Student: The target is the HTH rpiR-type domain of the Escherichia coli transcriptional regulator HexR: MNMLEKIQSQLEHLSKSERKVAEVILASPDNAIHSSIAAMALEANVSEPTVNRFCRSMDTRGFPDFKLHLAQSLANG

The starting antibody Fv is: VH: QVQLVQSGAEVKKPGSSVKVSCKASGYTFTNAYISWVRQAPGQGLEYLGIISMRNGNTNYNEKFKGRVTITADKSTSTAYMELSSLRSEDTAVYYCARRNFFYYRGRNAEDVWGQGTMVTVSS VL: DVVMTQSPLSLPVTLGQPASISCRSSQSVVEFPFSVFLYWFQQRPGQSPRRLIYEASIRSSGVPDRFSGSGSGTDFTLKISRVEAEDVGVYYCMQYLHLPETFGQGTKLEIK

Modelled complex:
């Protein structure tokens, strides 16, 4: 499954804080793959644990793993 | 060349506030992060906080939470750091520095420092 | 917070001799496959810090090739192959993979 499609489909099920992460990523997926977890947390105005919780909600092991899956989805698109 | 130019030295009384500016010049990109770092005489570097120039979001060192406020003006490419309730131990050189958190085409984009602003707090 | 620990904190060196500075982080500052968020800064007396090394091992523009960085994971080293008088100053490692950005304590390099 395409990671961008997965994020979009799960928006209604994410917490308010996790949704902020999702929205930053959907707005600029290329920037998301190149961001440190610090940059993502700052851009979404959440904590780093919240970024990792979002990634686990997307069935990934954390932000590095999530970025690999996101990059694969962008390369296949 | 990207440069960060800071406002001039300040002498302040305890209990007052100081606001230091940091203006980016040259080929500065709006996706920059401006970090504020201070250095007391003879001491190491101490993080105060950071701001995203794109959206104004901030992170602060918990030690200074409630006393430090960092803001940005995108139209002038200027960041500001305000420290309130000054004490003598706040005497330091205050630096702004541009950070690049992104790996992108030009991932070696500059990580540059301002010239520093001496803030002296004396009674 | 990621704690950055430098060693030694004071480094007297004879001119022309090599110098080596260690930096250890309390957690990894590598985000494979994309990048290493470990940096080295030099602060000469009376000056602002300047970036010497980014991504642990890549020299910034204008930095002499006698400076080299290496390491991975949590363990990093800055080397100066032959120390010159202009190298006097304080050297800092830093990470900004995680908020807040954190610095090592600094290593003061002096000519003895």
């Amino acid at each position: 499954m395409n990671m961008l499609e997965k994020i979009q489909s799960q928006l209604e099920h994410l917490s308010k804080s996790e949704r902020k992460v999702a929205e930053v990523i959907l707005a600029s997926p290329d920037n998301a793959i190149h961001s440190s977890i610090a940059a993502m947390a700052l851009e979404a105005n959440v904590s780093e644990p919240t970024v990792n919780r979002f990634c686990r909600s997307m069935d990934t092991r954390g932000f590095p793993d999530f970025k690999l899956h996101l990059a694969q989805s962008l390369a296949n698109g | 060349q990207v440069q960060l130019v800071q406002s001039g030295a300040e002498v302040k009384k305890p209990g007052s506030s100081v606001k230091v500016s940091c203006k980016a010049s040259g080929y500065t990109f709006t996706n920059a992060y401006i970090s504020w770092v201070r250095q007391a005489p003879g001491q190491g570097l101490e993080y105060l906080g950071i701001i995203s120039m794109r959206n104004g979001n901030t992170n602060y060192n918990e030690k200074f939470k409630g006393r430090v406020t960092i803001t940005a003006d995108k139209s002038t490419s200027t960041a500001y750091m305000e420290l309130s309730s000054l004490r003598s131990e706040d005497t330091a050189v205050y630096y702004c520095a541009r950070r690049n958190f992104f790996y992108y085409r030009g991932r070696n984009a500059e990580d540059v420092w301002g010239q520093g602003t001496m803030v002296t707090v004396s009674s | 917070d990621v704690v950055m620990t430098q060693s030694p904190l004071s480094l007297p060196v004879t001119l022309g001799q090599p110098a080596s500075i260690s930096c250890r982080s309390s957690q990894s500052v590598v985000e494979f496959p994309f990048s290493v968020f470990l940096y080295w800064f030099q602060q000469r007396p009376g000056q602002s810090p300047r970036r010497l090394i980014y991504e642990a091992s890549i020299r910034s523009s204008g930095v002499p090739d006698r400076f080299s960085g290496s390491g991975s994971g949590t363990d990093f080293t800055l080397k100066i192959s032959r120390v010159e008088a202009e190298d006097v100053g304080v050297y800092y490692c830093m990470q900004y993979l995680h908020l807040p950005e954190t610095f090592g304590q600094g290593t003061k390099l002096e000519i003895k």

Tutor: Every complex here is modelled, so structures and binding outcomes alike are predictions, not measurements.

Student: I number each chain sequentially, marking binder residues HC (heavy) or LC (light) and leaving target residues unmarked. LC E31 touches P64 and forms a salt bridge with K67. Does LC E31I improve binding?

Tutor: No, predicted binding worsens. Isoleucine reaches F63, P64 and K67, but nonpolar contact probably cannot replace the charge pairing. The start remains the working design.

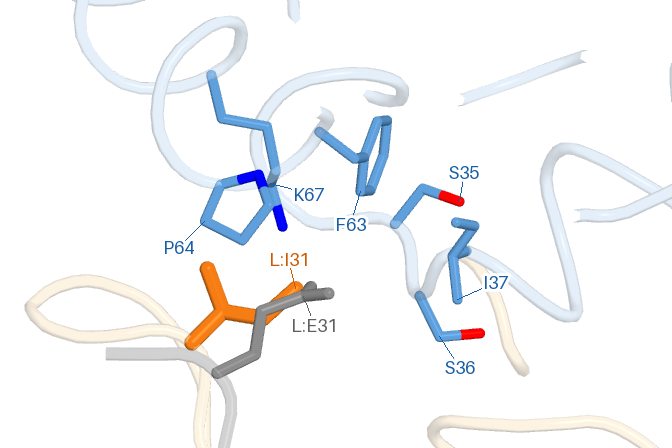
LC E31I, with the old side chain gray, the new one orange, and target residues including F63, P64 and K67 blue. Here and below, any dashes link polar atoms that lie close in one sampled model; the text follows the consensus of the predictions, so the two can differ.

Student: LC L97 rests against S36 and shares a backbone hydrogen bond with A38. After LC L97D, is binding more or less avid?

Tutor: More avid, by prediction, so this becomes the working design. The backbone bond persists, while LC E31 gains contact with S36 and a hydrogen bond to the I37 backbone. Removing leucine's bulk may let that glutamate settle in.

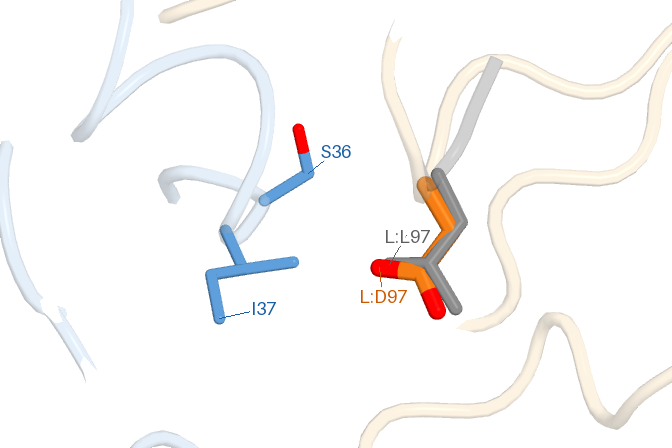
LC L97D beside S36 and I37.

Student: HC S52 grazes E43, HC F102 contacts N31, and HC Y103 skims H34. Does binding survive HC S52K + HC F102Q + HC Y103L intact?

Tutor: Yes, predicted binding is about the same, and the variant is set aside. Lysine pairs with E43, glutamine hydrogen-bonds to S35, and leucine still skims H34. HC Y33 loses its E43 bond, so gains and losses may cancel.

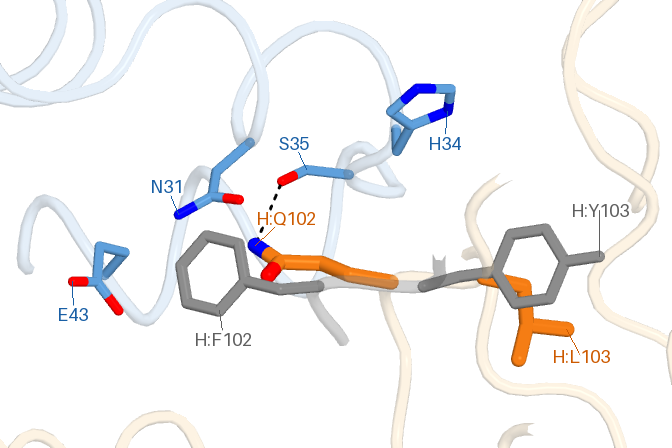
HC F102Q + HC Y103L near N31, H34, S35 and E43.

Student: HC I50 lies against L42. Does HC I50W improve binding?

Tutor: No, it is predicted to be far worse, so isoleucine stays. Tryptophan touches A38 and L42, but HC F101 loses A39, and LC F34 loses K67 and L68. The large ring probably crowds this spot and shifts both chains.

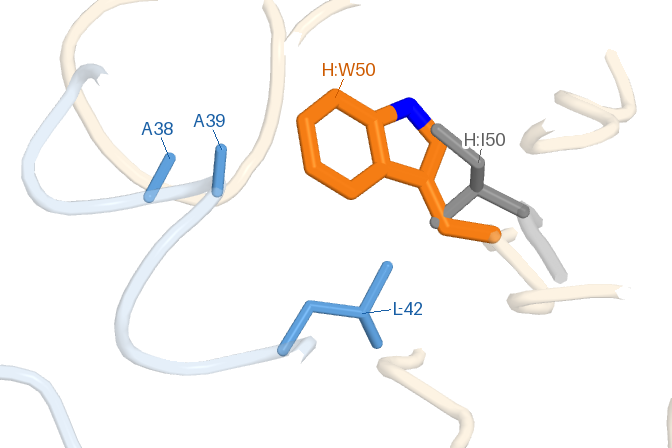
HC I50W with A38, A39 and L42.

Student: HC G106 has no lasting target contact. Is binding stronger or weaker after HC G106P?

Tutor: Stronger in the model, and the change is kept. Proline makes no lasting contact either, but HC Y103 now meets N31, S35 and E43. Proline restricts the backbone, which may steady this loop in a useful shape.

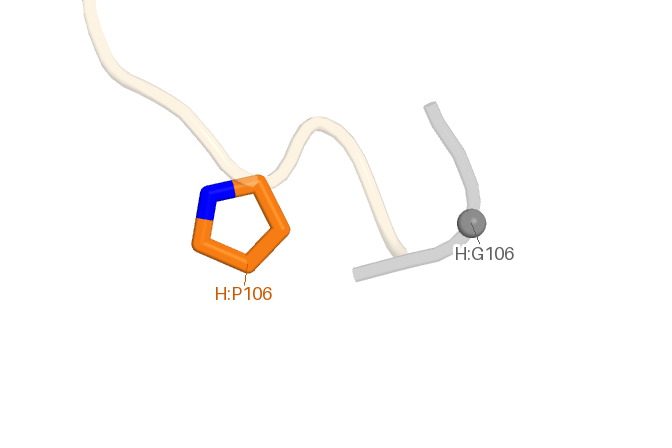
HC G106P, with the old binder laid onto the new pose.

Student: HC N55 hydrogen-bonds to the E43 backbone, while HC M53 and LC S35 lack consistent contacts. Does binding hold up under HC M53I + HC N55K + LC S35N?

Tutor: Yes, and the prediction improves slightly, so all three carry forward. Lysine lies along E43, asparagine brushes H34, and isoleucine stays clear. HC F102 gains V24 and S28, though HC R54 loses its E43 salt bridge. Lysine plausibly suits its acidic neighbour, but no single change can take the credit.

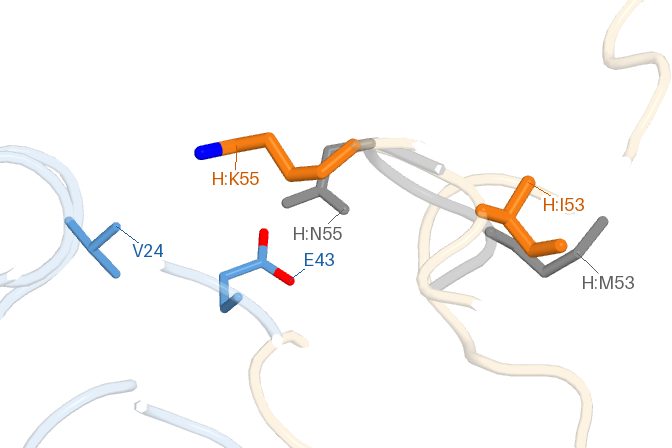
HC N55K + HC M53I with V24 and E43.

Student: LC E31 now touches S36 and P64, bonds to the I37 backbone and pairs with K67. Does LC E31I help in this setting?

Tutor: No, computed binding again weakens, and glutamate stays. Isoleucine retains only P64, and LC F34 loses K67, L68 and A71. This corner seems to depend on a polar anchor.

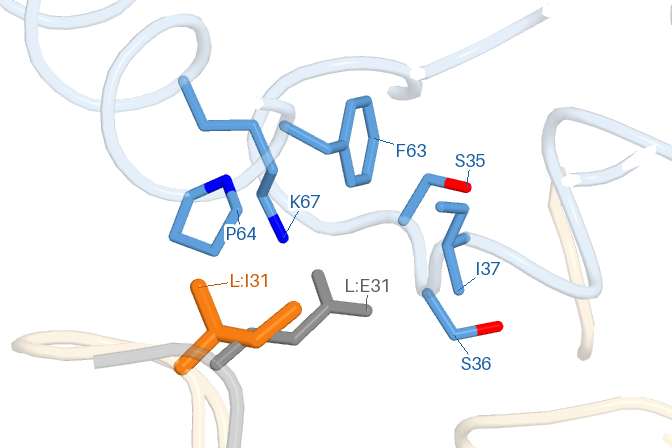
LC E31I among S36, I37, P64 and K67.

Student: HC F101 covers A38, A39 and L42. LC H98 hydrogen-bonds to E48, as does the backbone of LC L99, which also touches A38. After HC F101S + LC H98R + LC L99M, is binding more or less avid?

Tutor: Less avid, the model suggests, so the variant is dropped. Serine hardly reaches A39, and arginine loses the E48 bond. Methionine keeps leucine's contacts and adds L42. Losing the aromatic cover or histidine's bond could be responsible, but this variant cannot separate them.

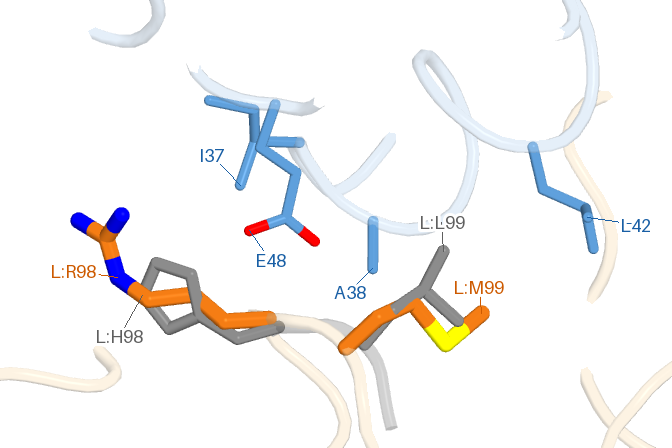
LC L99M + LC H98R with I37, A38, L42 and E48.

Student: LC P33 just brushes P64 and L68. Does binding survive LC P33L?

Tutor: Yes, it is predicted to stay about level, and proline is retained. Leucine finds no stable contact, and LC F34 loses contacts while HC R54 regains its E43 salt bridge. Proline's light touch appears dispensable.

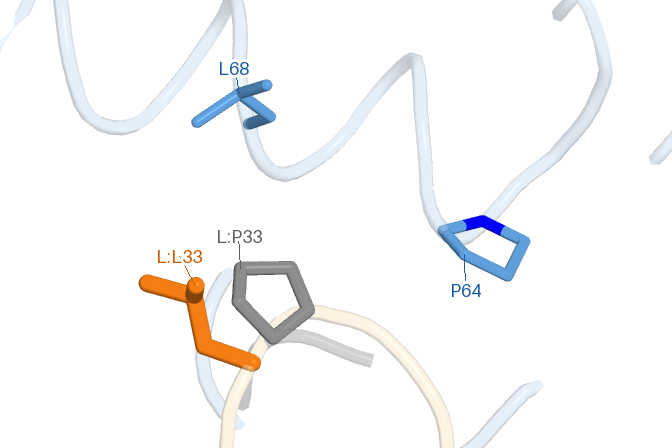
LC P33L near P64 and L68.

Student: LC E101 makes no persistent target contact. Does LC E101I improve binding?

Tutor: Yes, slightly, by prediction, and it joins the working design. Isoleucine also stays off the target, although HC K55 gains a salt bridge with E43. The effect is presumably indirect, as no local contact explains it.

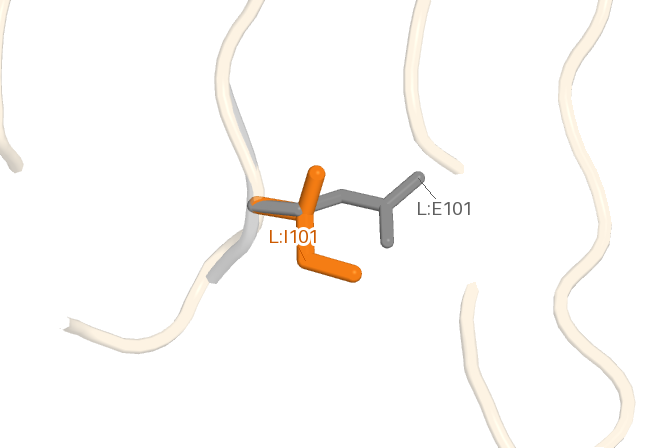
LC E101I, with no target residue close enough to draw.

Student: HC F101 still covers A38, A39 and L42. Does HC F101Y tighten or loosen binding?

Tutor: Apparently neither; modelled binding looks unchanged, so phenylalanine stays. Tyrosine covers the same residues, suggesting that the ring does the work and the hydroxyl adds little.

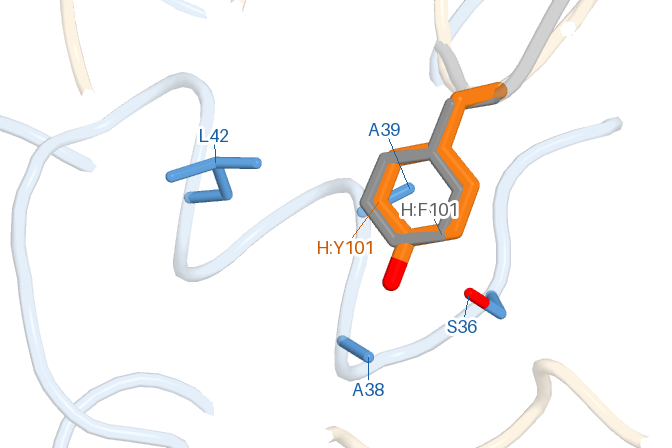
HC F101Y with S36, A38, A39 and L42.

Student: Back to LC E31, with its S36 and P64 contacts, I37 backbone bond and K67 salt bridge. Does binding withstand LC E31D?

Tutor: Yes, it is expected to remain intact, though the change is not adopted. The shorter aspartate loses S36 and I37 but keeps P64 and the salt bridge. Set beside isoleucine, this points to negative charge as the important feature.

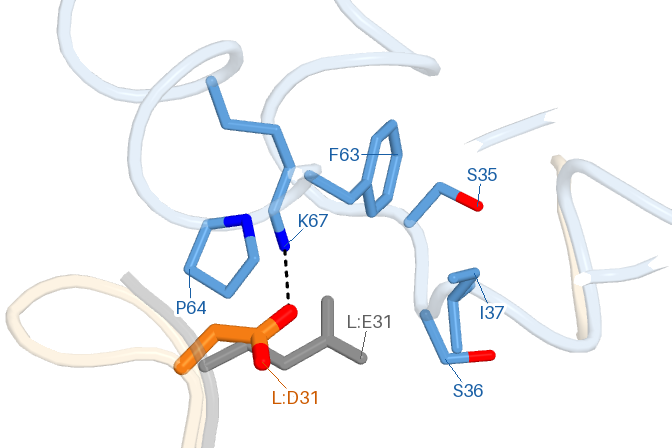
LC E31D among S36, I37, P64 and K67.

Student: HC Y33 leans on L42 and hydrogen-bonds to E43. Does HC Y33N improve binding?

Tutor: No, the prediction is roughly neutral, and tyrosine stays. Asparagine only grazes L42, but HC S52 now contacts it, and the HC F102 backbone bonds to N31. Such adjustments may compensate for the missing ring.

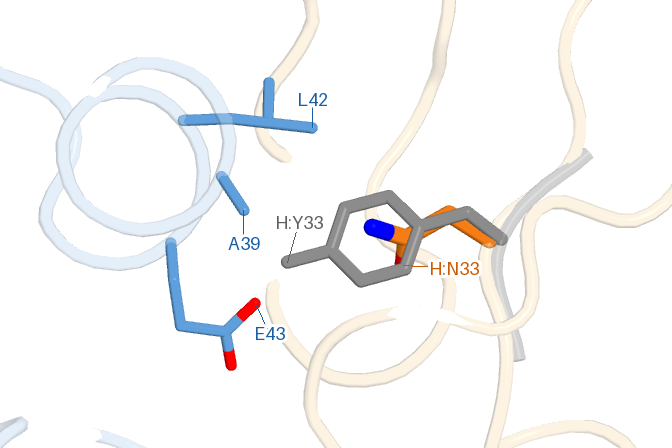
HC Y33N near A39, L42 and E43.

Student: LC L99 touches A38 and bonds to E48 through its own backbone. After LC L99M alone, is binding more or less avid?

Tutor: Slightly more avid in the model, so it is kept. The E48 bond remains, the A38 contact goes, and LC H98 gains I37. Flexible methionine may let the loop adjust. The earlier loss with this change therefore probably comes from HC F101S, LC H98R or both.

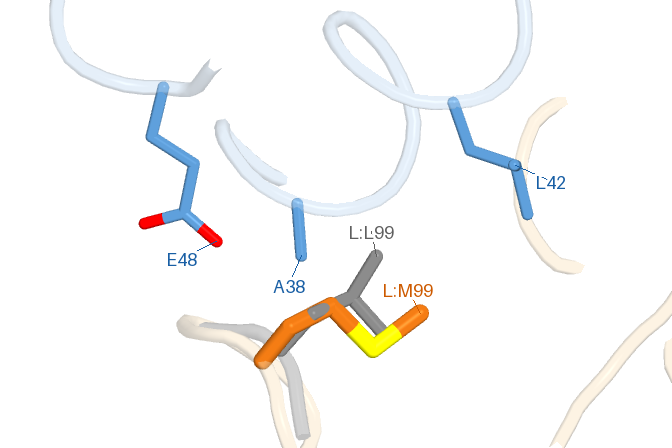
LC L99M with A38, L42 and E48.

Student: LC D97 holds A38 backbone to backbone. Does binding survive LC D97V intact?

Tutor: Yes, predicted binding is much the same, and aspartate stays. Valine preserves the backbone bond. The gain from LC L97D thus more likely reflects losing leucine than adding charge.

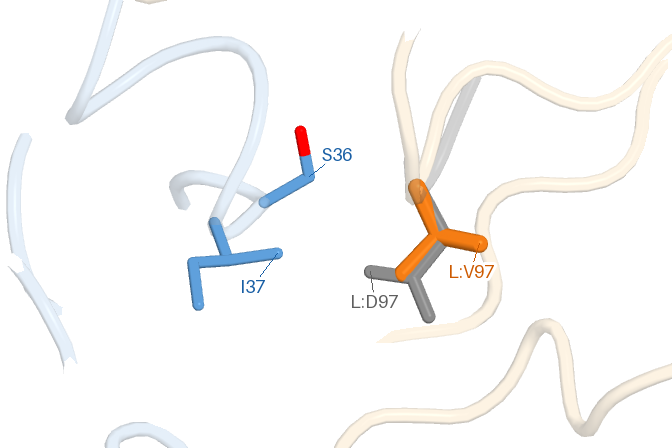
LC D97V beside S36 and I37.

Student: Which design comes out best overall?

Tutor: The one carrying HC M53I + HC N55K + HC G106P + LC S35N + LC L97D + LC L99M + LC E101I. It is predicted to bind far better than the start, with a confidently modelled interface.

Its sequence is: VH: QVQLVQSGAEVKKPGSSVKVSCKASGYTFTNAYISWVRQAPGQGLEYLGIISIRKGNTNYNEKFKGRVTITADKSTSTAYMELSSLRSEDTAVYYCARRNFFYYRPRNAEDVWGQGTMVTVSS VL: DVVMTQSPLSLPVTLGQPASISCRSSQSVVEFPFNVFLYWFQQRPGQSPRRLIYEASIRSSGVPDRFSGSGSGTDFTLKISRVEAEDVGVYYCMQYDHMPITFGQGTKLEIK

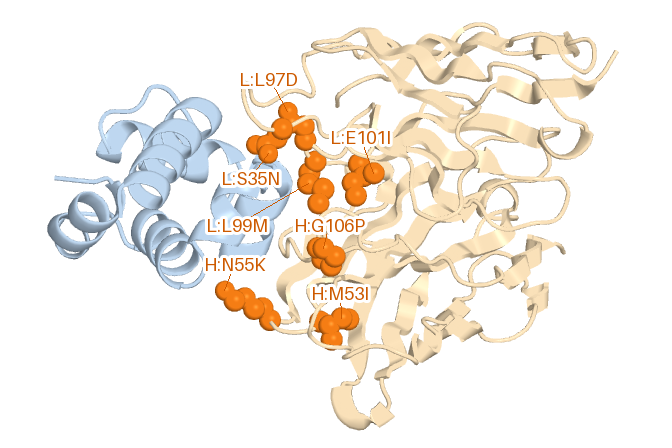
The final complex, with the target pale blue, the binder pale orange and the changed side chains as orange spheres.

Student: What does this target want from a binder?

Tutor: The predictions favor an acidic side chain at LC 31 facing K67, and nonpolar cover for A38, A39 and L42, apparently from a ring at HC 101 and a modest side chain at HC 50. HC K55, HC N57 and nearby tyrosines offer polar partners to E43, while LC H98 hydrogen-bonds to E48. HC F102 makes broad contact, though its ring is not shown to be essential.

LC 97 and LC 99 bond through their backbones, with aspartate or valine favored at the first and methionine slightly preferred at the second. Away from direct contact, the models favor proline at HC 106 and, slightly, isoleucine at LC 101. They disfavor isoleucine at LC 31, giving up HC F101 and LC H98 together, and above all tryptophan at HC 50.